Engineer: The target is UbiE from Crossiella, a C-methylase of ubiquinone and menaquinone biosynthesis, or possibly one domain of it. The binder is a nanobody, and both chains are numbered sequentially.

Target: MSSPTRQRLDSWLLGLDVKRYYSEMADRIAGLPDGPILEIPAGNGPLFKQAAGYRDRGPWIFADLSWHLLKQLAAKVEAVGAKRHLIIRADACALPIVDGTMAGAVSMFGIHCFHDKSAVFGELRRVVSEEGQIAVSTLTTDGHKLSQYYHQMSQKDGTFAPDNSWAEISTAARGQGLELHGTTGLGSARVFTARPKIHS

Starting nanobody: QVQLVESGGGLVQAGDSLRLSCAASGRIPSSYILGWFRQAPGKERERVASIFWSSDITDYADSVKGRFTISRDNAKRTLYLQMNTLKPEDTAVYYCAAMRLFFEDYWGQGTQVTVSS

Where is the site?

Analyst: Mostly on helices. One stretch of the target presents Arg6, Leu9, Trp12 and Leu13, and another runs from Leu146 through Tyr149 and Tyr150 to Asp157, with loop residues Phe109 and Thr159 nearby. Every structure here, and every gain, loss or tie, is a computational estimate rather than a measurement.

Engineer: In the model, does changing the nanobody's Phe52 to Leu, in CDR2, tighten or loosen the complex?

Analyst: It loosens it. Phe52 rests against the target's Trp12, Leu13, Leu146, Tyr149 and Tyr150, whereas the leucine candidate has no reliable pose. Leucine is hydrophobic too, but probably cannot fill this aromatic patch as a broad ring does.

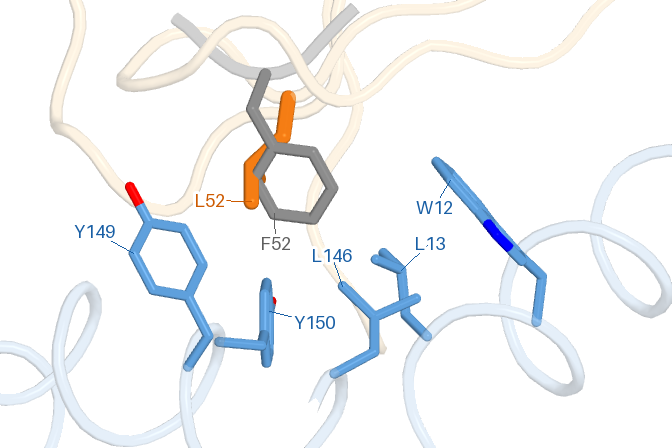
Phe52 to Leu, with the old side chain gray, the new one orange, and target residues including Trp12, Tyr149 and Tyr150 blue. Each close-up shows one of several predicted models, with close polar atoms joined by dashes; only those that persist from model to model count as bonds in the text.

Engineer: Does a Phe52 to Glu candidate hold on more tightly?

Analyst: Seemingly not; its predicted grip loosens sharply, and its placement is uncertain. Besides removing the ring, it would put a charge among nonpolar side chains, which may explain the heavier loss.

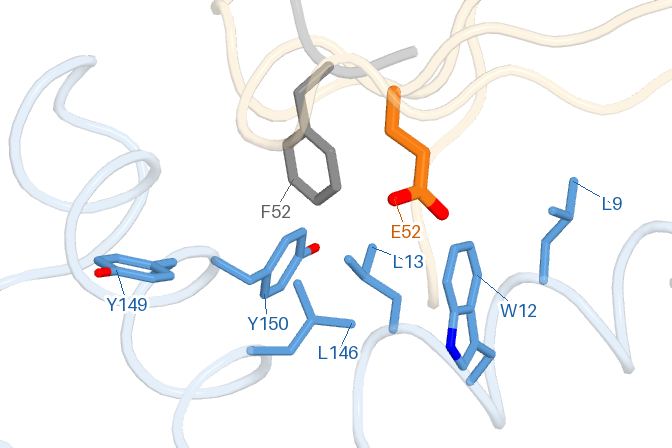
Phe52 to Glu, with the target's Trp12, Leu13, Leu146 and Tyr150.

Engineer: Any binding benefit from Ser55 to Pro, also in CDR2?

Analyst: None; it's a large predicted liability. Serine lies against the target's Tyr149, and proline leaves no trustworthy pose. Its rigid backbone and missing amide hydrogen may distort the loop.

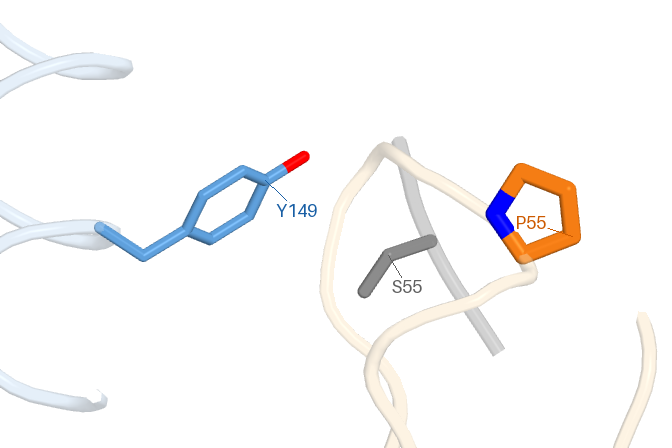
Ser55 to Pro, beside the target's Tyr149.

Engineer: Should Ser55 to Asp, with Glu104 to Arg in CDR3, be avoided?

Analyst: Yes, predicted binding drops. Originally Ser55 meets the target's Tyr149 and Glu104 only grazes its Gln72. The candidate cannot be placed confidently, and either charge change could be responsible.

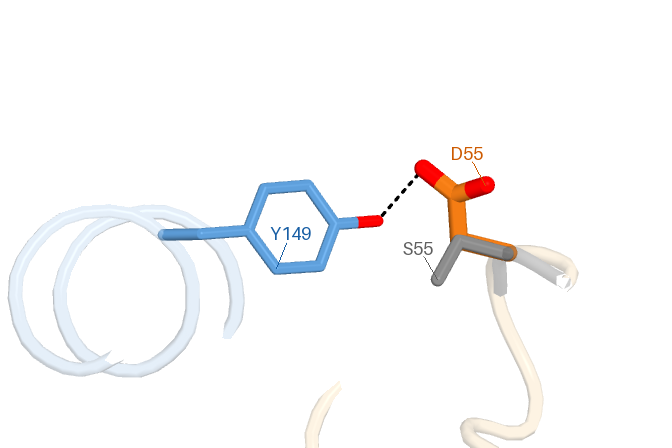
Ser55 to Asp, beside the target's Tyr149.

Engineer: Does Ile57 to Leu, in CDR2, tighten or loosen the modelled complex?

Analyst: It loosens it. Isoleucine fits against the target's Leu146 and Tyr149, while leucine gives no dependable pose. They are the same size, so branching probably matters.

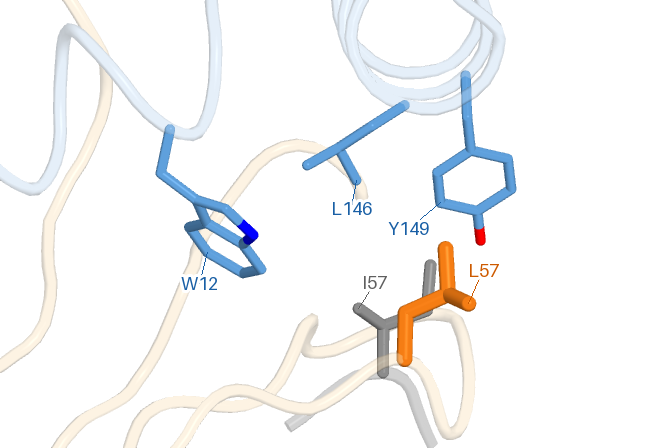
Ile57 to Leu, with the target's Trp12, Leu146 and Tyr149.

Engineer: With Ser30 to Phe in CDR1 and Arg100 to Lys in CDR3, is the hold tighter?

Analyst: Seemingly yes, and this becomes the best design so far. Phe30 gives up serine's side-chain hydrogen bonding to lie against the target's Lys156 and Asp157, keeping a backbone bond to Asp157. Lys100 trades arginine's salt bridge with Asp157 for hydrogen bonds to the target's Tyr150, Ser154 and Thr159, though the nanobody's Leu101 loses contact with Tyr150. Added surface or a compact amine among hydroxyls could each explain the predicted gain.

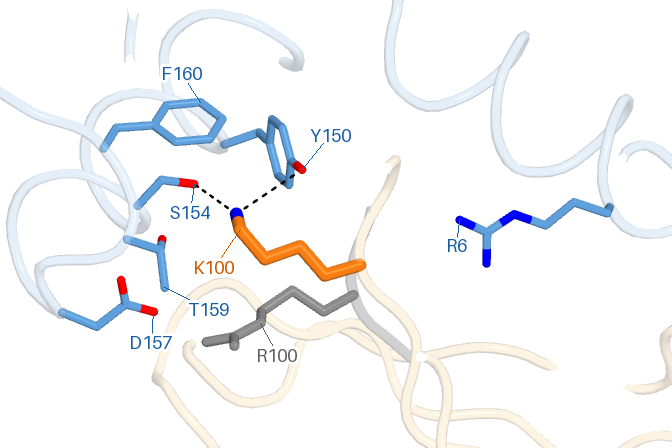
Arg100 to Lys, with the target's Tyr150, Ser154, Asp157 and Thr159.

Engineer: On that design, any benefit from Ser31 to Arg in CDR1 with Asp105 to Tyr in CDR3?

Analyst: None; predicted binding falls steeply, and no pose is convincing. Ser31 tucks against the target's Met153 and Ser154 and hydrogen-bonds to Asp157, while Asp105 forms a salt bridge with its Arg6. Arginine may crowd the first spot, and tyrosine cannot supply the second's charge.

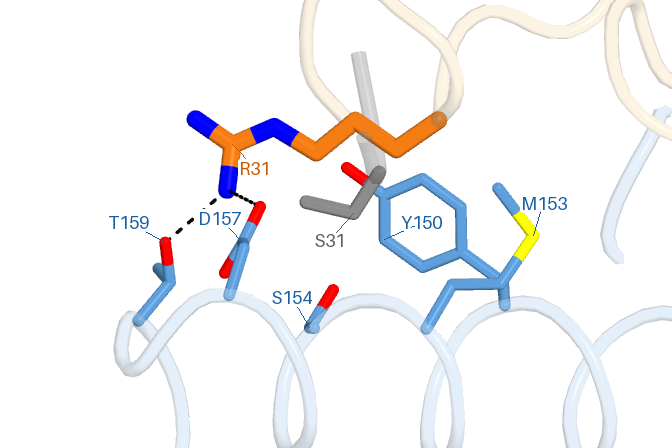
Ser31 to Arg, with the target's Met153, Ser154 and Asp157.

Engineer: Should Pro29 to Leu, in CDR1, be avoided?

Analyst: No, it boosts predicted binding and is carried forward. Both residues touch the target's Asp157, so that contact explains little. Elsewhere, the nanobody's Leu101 gains contact with the target's Leu9 and Leu13, while other contacts come and go. A more flexible loop may settle differently.

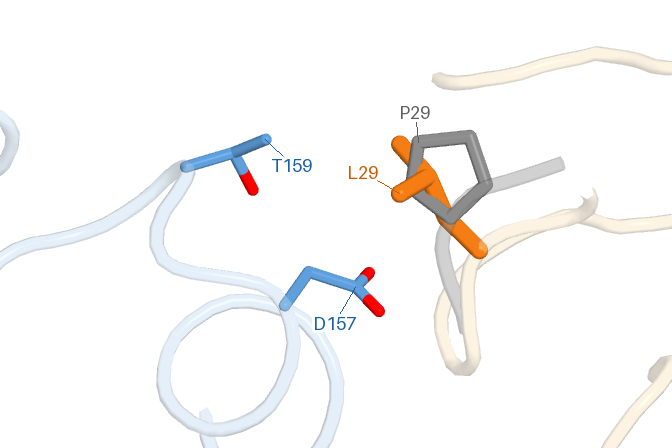
Pro29 to Leu, near the target's Asp157 and Thr159.

Engineer: Do Ser31 to Asn and Lys100 back to Arg tighten or loosen the modelled complex?

Analyst: They loosen it. Asn31 keeps serine's packing but moves its side-chain hydrogen bonding from the target's Asp157 to Ser154 and Thr159. Arg100 loses lysine's bonds to those same two residues and Tyr150, retaining just a backbone bond to the target's Arg6. That loss is a plausible cause, though the changes are not separated.

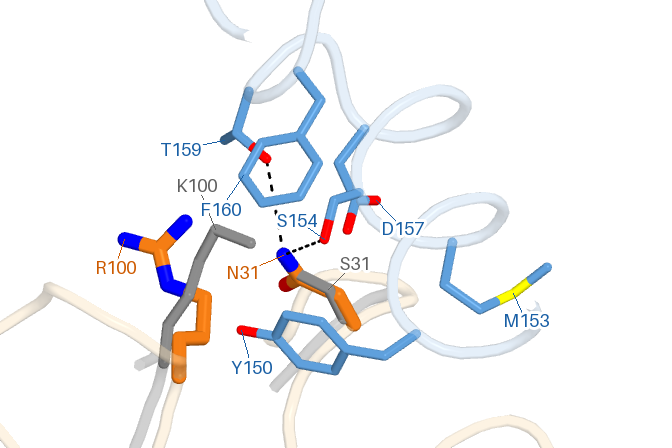
Ser31 to Asn and Lys100 to Arg, with the target's Tyr150, Ser154, Asp157 and Thr159.

Engineer: Does a candidate with Ser54 to Leu in CDR2 and Phe103 to Tyr in CDR3 hold on more tightly?

Analyst: Seemingly not; its predicted grip loosens. Ser54 hydrogen-bonds to the target's Tyr149 and touches Met153, whereas leucine only brushes Tyr149. Either ring at 103 rests on the target's Thr159, so the missing serine bonds are the likelier, unproven, cause.

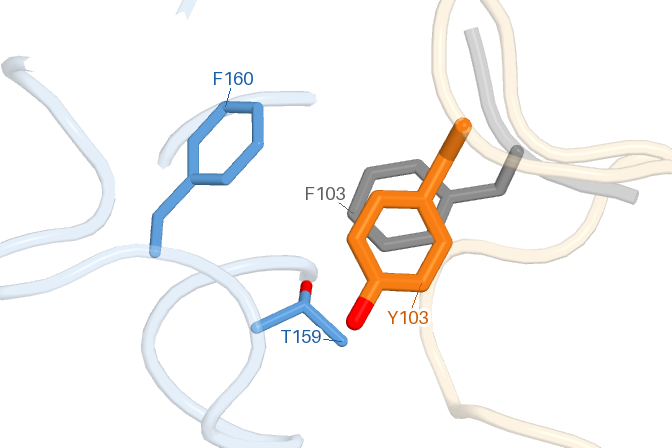
Phe103 to Tyr, with the target's Thr159 and Phe160.

Engineer: Any benefit from Ile28 to Leu, in CDR1?

Analyst: No predicted benefit, no harm. Neither residue makes lasting contact with the target, so branching probably matters little here. Ile28 stays.

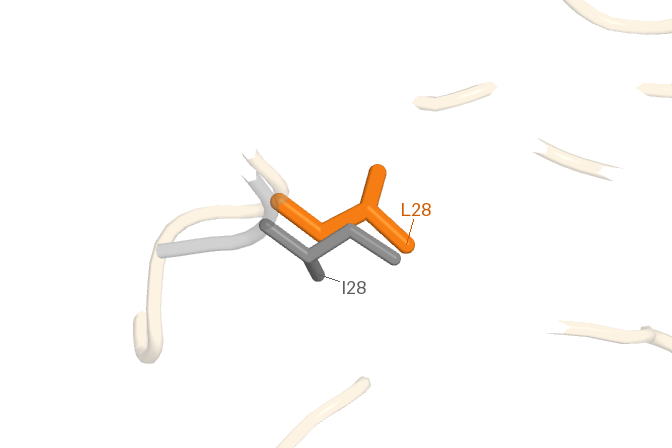
Ile28 to Leu, with no target residue close enough to draw.

Engineer: Should Ser55 to Gln with Asp59 to Glu, both in CDR2, be avoided?

Analyst: Not necessarily; the pair is predicted to be neutral and is not kept. Gln55 adds a hydrogen bond to the target's Tyr149, but the nanobody's Ser54 loses its backbone bond there, perhaps cancelling the gain. Glu59 leans on the target's Trp12 as aspartate does.

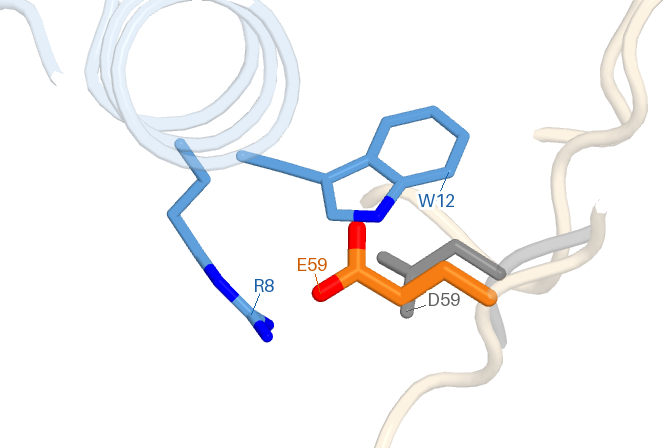
Asp59 to Glu, with the target's Arg8 and Trp12.

Engineer: Do Leu29 back to Pro and Phe102 to Asn, in CDR3, tighten or loosen the modelled complex?

Analyst: They tighten it, giving a new best design so far. Pro29 only skims the target's Asp157. Phe102 lies against the target's Met1, Leu14 and Phe109, whereas asparagine hydrogen-bonds to the Phe109 backbone and His112 and touches Cys113. This candidate differs from the earlier Phe30 and Lys100 design only at 102, so asparagine appears helpful in this setting, probably because its amide finds polar partners.

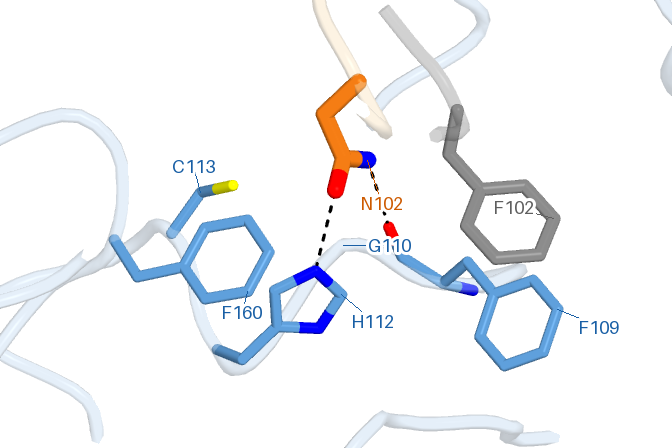
Phe102 to Asn, with the old binder laid onto the new pose and the target's Phe109, His112 and Cys113.

Engineer: From there, does Ser31 to Arg with Ser50 to Glu, in CDR2, give a tighter hold?

Analyst: Seemingly not; the predicted grip loosens greatly, with no credible pose. Ser31 now bonds to the target's Asp157 and Thr159, and Ser50 sits against its Trp12. Both spots may be too cramped for long, charged side chains. Arg31 again accompanies a large loss, but again has a partner change.

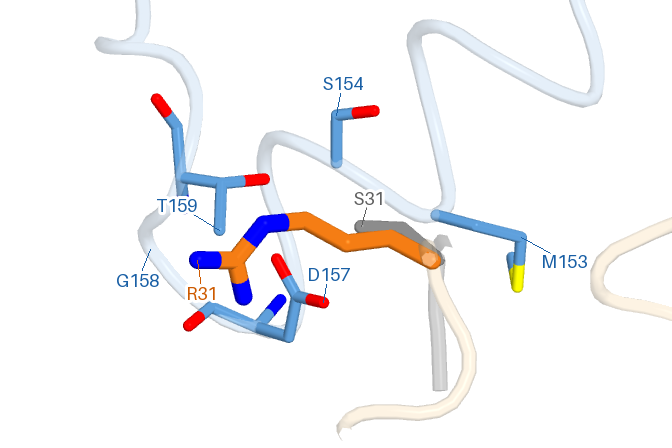
Ser31 to Arg, with the variant laid onto the earlier design's pose and the target's Met153, Ser154, Asp157 and Thr159.

Engineer: Any benefit from Ser55 to Ile with Asn102 back to Phe?

Analyst: No predicted benefit, no harm, so neither is kept. The pose shifts, and Ile55 packs against the target's Tyr149, which serine by now scarcely reaches. Phe102 exchanges asparagine's hydrogen bonds for contact with the target's Tyr21, Tyr22, Pro46, Met108 and Phe109. The new packing may offset the lost bonds.

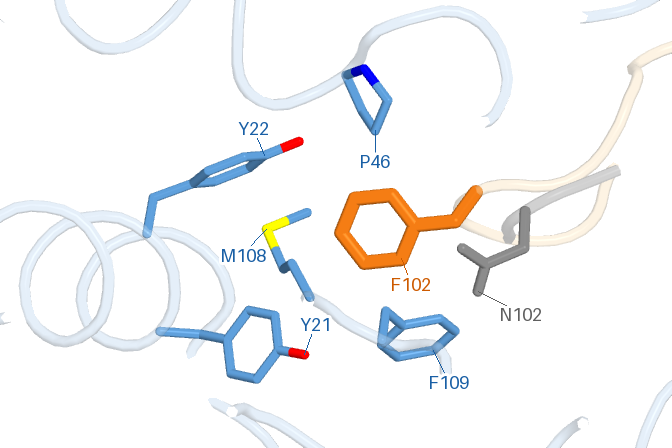
Asn102 to Phe, with the old binder laid onto the new pose and the target's Tyr21, Tyr22, Pro46, Met108 and Phe109.

Engineer: Should Ser54 to Asp be avoided?

Analyst: Yes, predicted binding drops sharply. Serine's hydrogen bond to the target's Tyr149 and its contact with Met153 disappear, and aspartate finds no stable partner. Together with the leucine candidate, this suggests the spot suits a small, neutral hydroxyl.

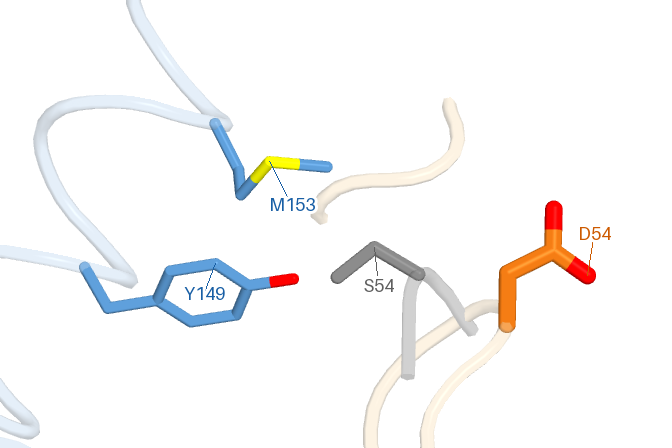
Ser54 to Asp, with the target's Tyr149 and Met153.

Engineer: In CDR3, do Leu101 to Ile and Asn102 to His tighten or loosen the modelled complex?

Analyst: They loosen it. Leu101 reaches the target's Leu139 and Phe160 and makes a backbone bond to Tyr150; isoleucine instead meets Asp10, Leu13 and Leu14. His102 touches the target's Phe109 but lacks asparagine's hydrogen bonds. Either change could unsettle the loop.

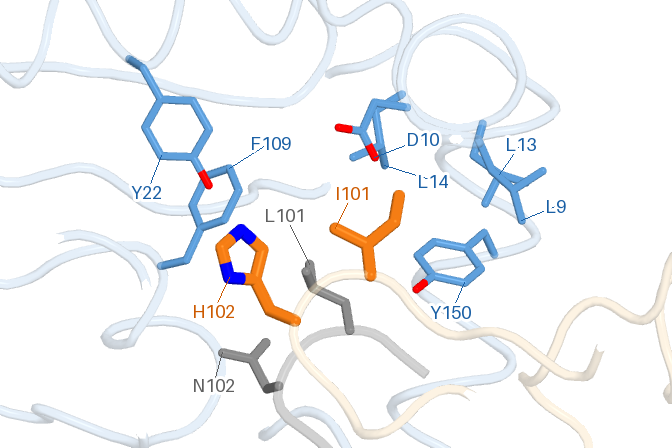
Leu101 to Ile and Asn102 to His, with the target's Asp10, Leu13, Leu14 and Phe109.

Engineer: Does a candidate with Thr58 to Val in CDR2 and Asn102 to Phe hold on more tightly?

Analyst: Seemingly not; its predicted grip is far looser. Threonine and valine both just graze the target's Trp12. Phe102 loses asparagine's bonds and this time meets only the target's Phe109, without the wider packing seen alongside Ile55. That may explain the difference, although Val58 could contribute.

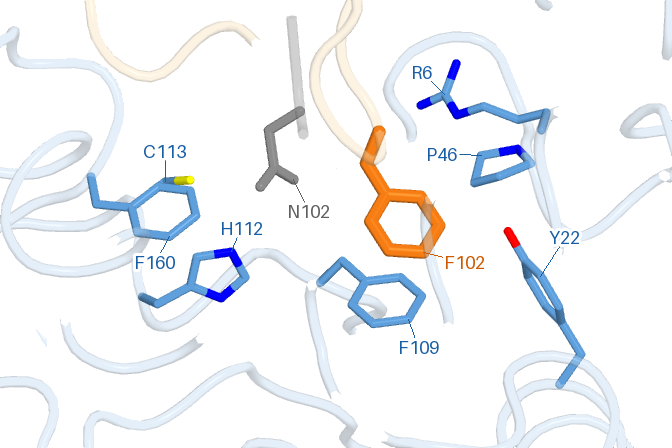
Asn102 to Phe, with the target's Phe109, His112 and Cys113.

Engineer: Which design comes out best overall?

Analyst: The one carrying Ser30 to Phe, Arg100 to Lys and Phe102 to Asn, with Pro29 restored. It is predicted to bind far better than the start, with a confidently modelled interface.

Final nanobody: QVQLVESGGGLVQAGDSLRLSCAASGRIPFSYILGWFRQAPGKERERVASIFWSSDITDYADSVKGRFTISRDNAKRTLYLQMNTLKPEDTAVYYCAAMKLNFEDYWGQGTQVTVSS

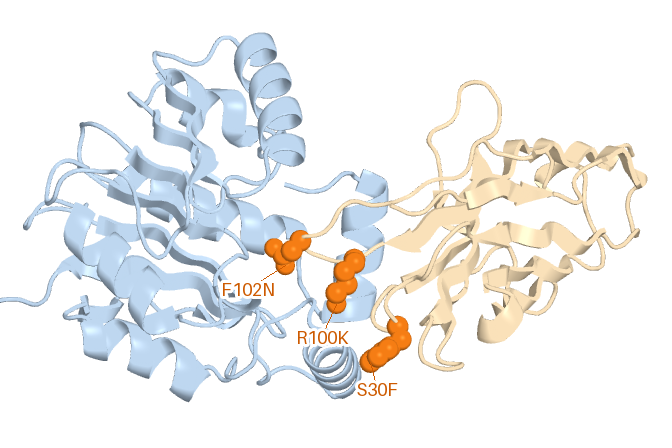
The whole final complex, with the target pale blue, the binder pale orange and the side chains that differ from the start as orange spheres.

Engineer: So what does this target want from a binder?

Analyst: The predictions favor an aromatic ring at nanobody position 52 and isoleucine at 57, covering the target's patch around Trp12, Leu146 and Tyr149. They favor small hydroxyls beside it: Ser54 for the target's Tyr149 and, less certainly, Ser31 for its Asp157. Phe30 and Lys100 are favored as a pair, the ring lying by the target's Lys156 and the amine bonding to Tyr150, Ser154 and Thr159. Further along CDR3, the preferred design has hydrophobic Leu101 against the target's Leu139 and Phe160, an amide at 102 for the Phe109 backbone and His112, and acidic Asp105 opposite Arg6.

The predictions argue against leucine or glutamate at 52, leucine at 57, aspartate at 54 and proline at 55, and, from paired changes only, against arginine at 31. They also caution against judging by hydrophobicity alone: on this target, a side chain's shape and its hydrogen-bond partners appear to matter too.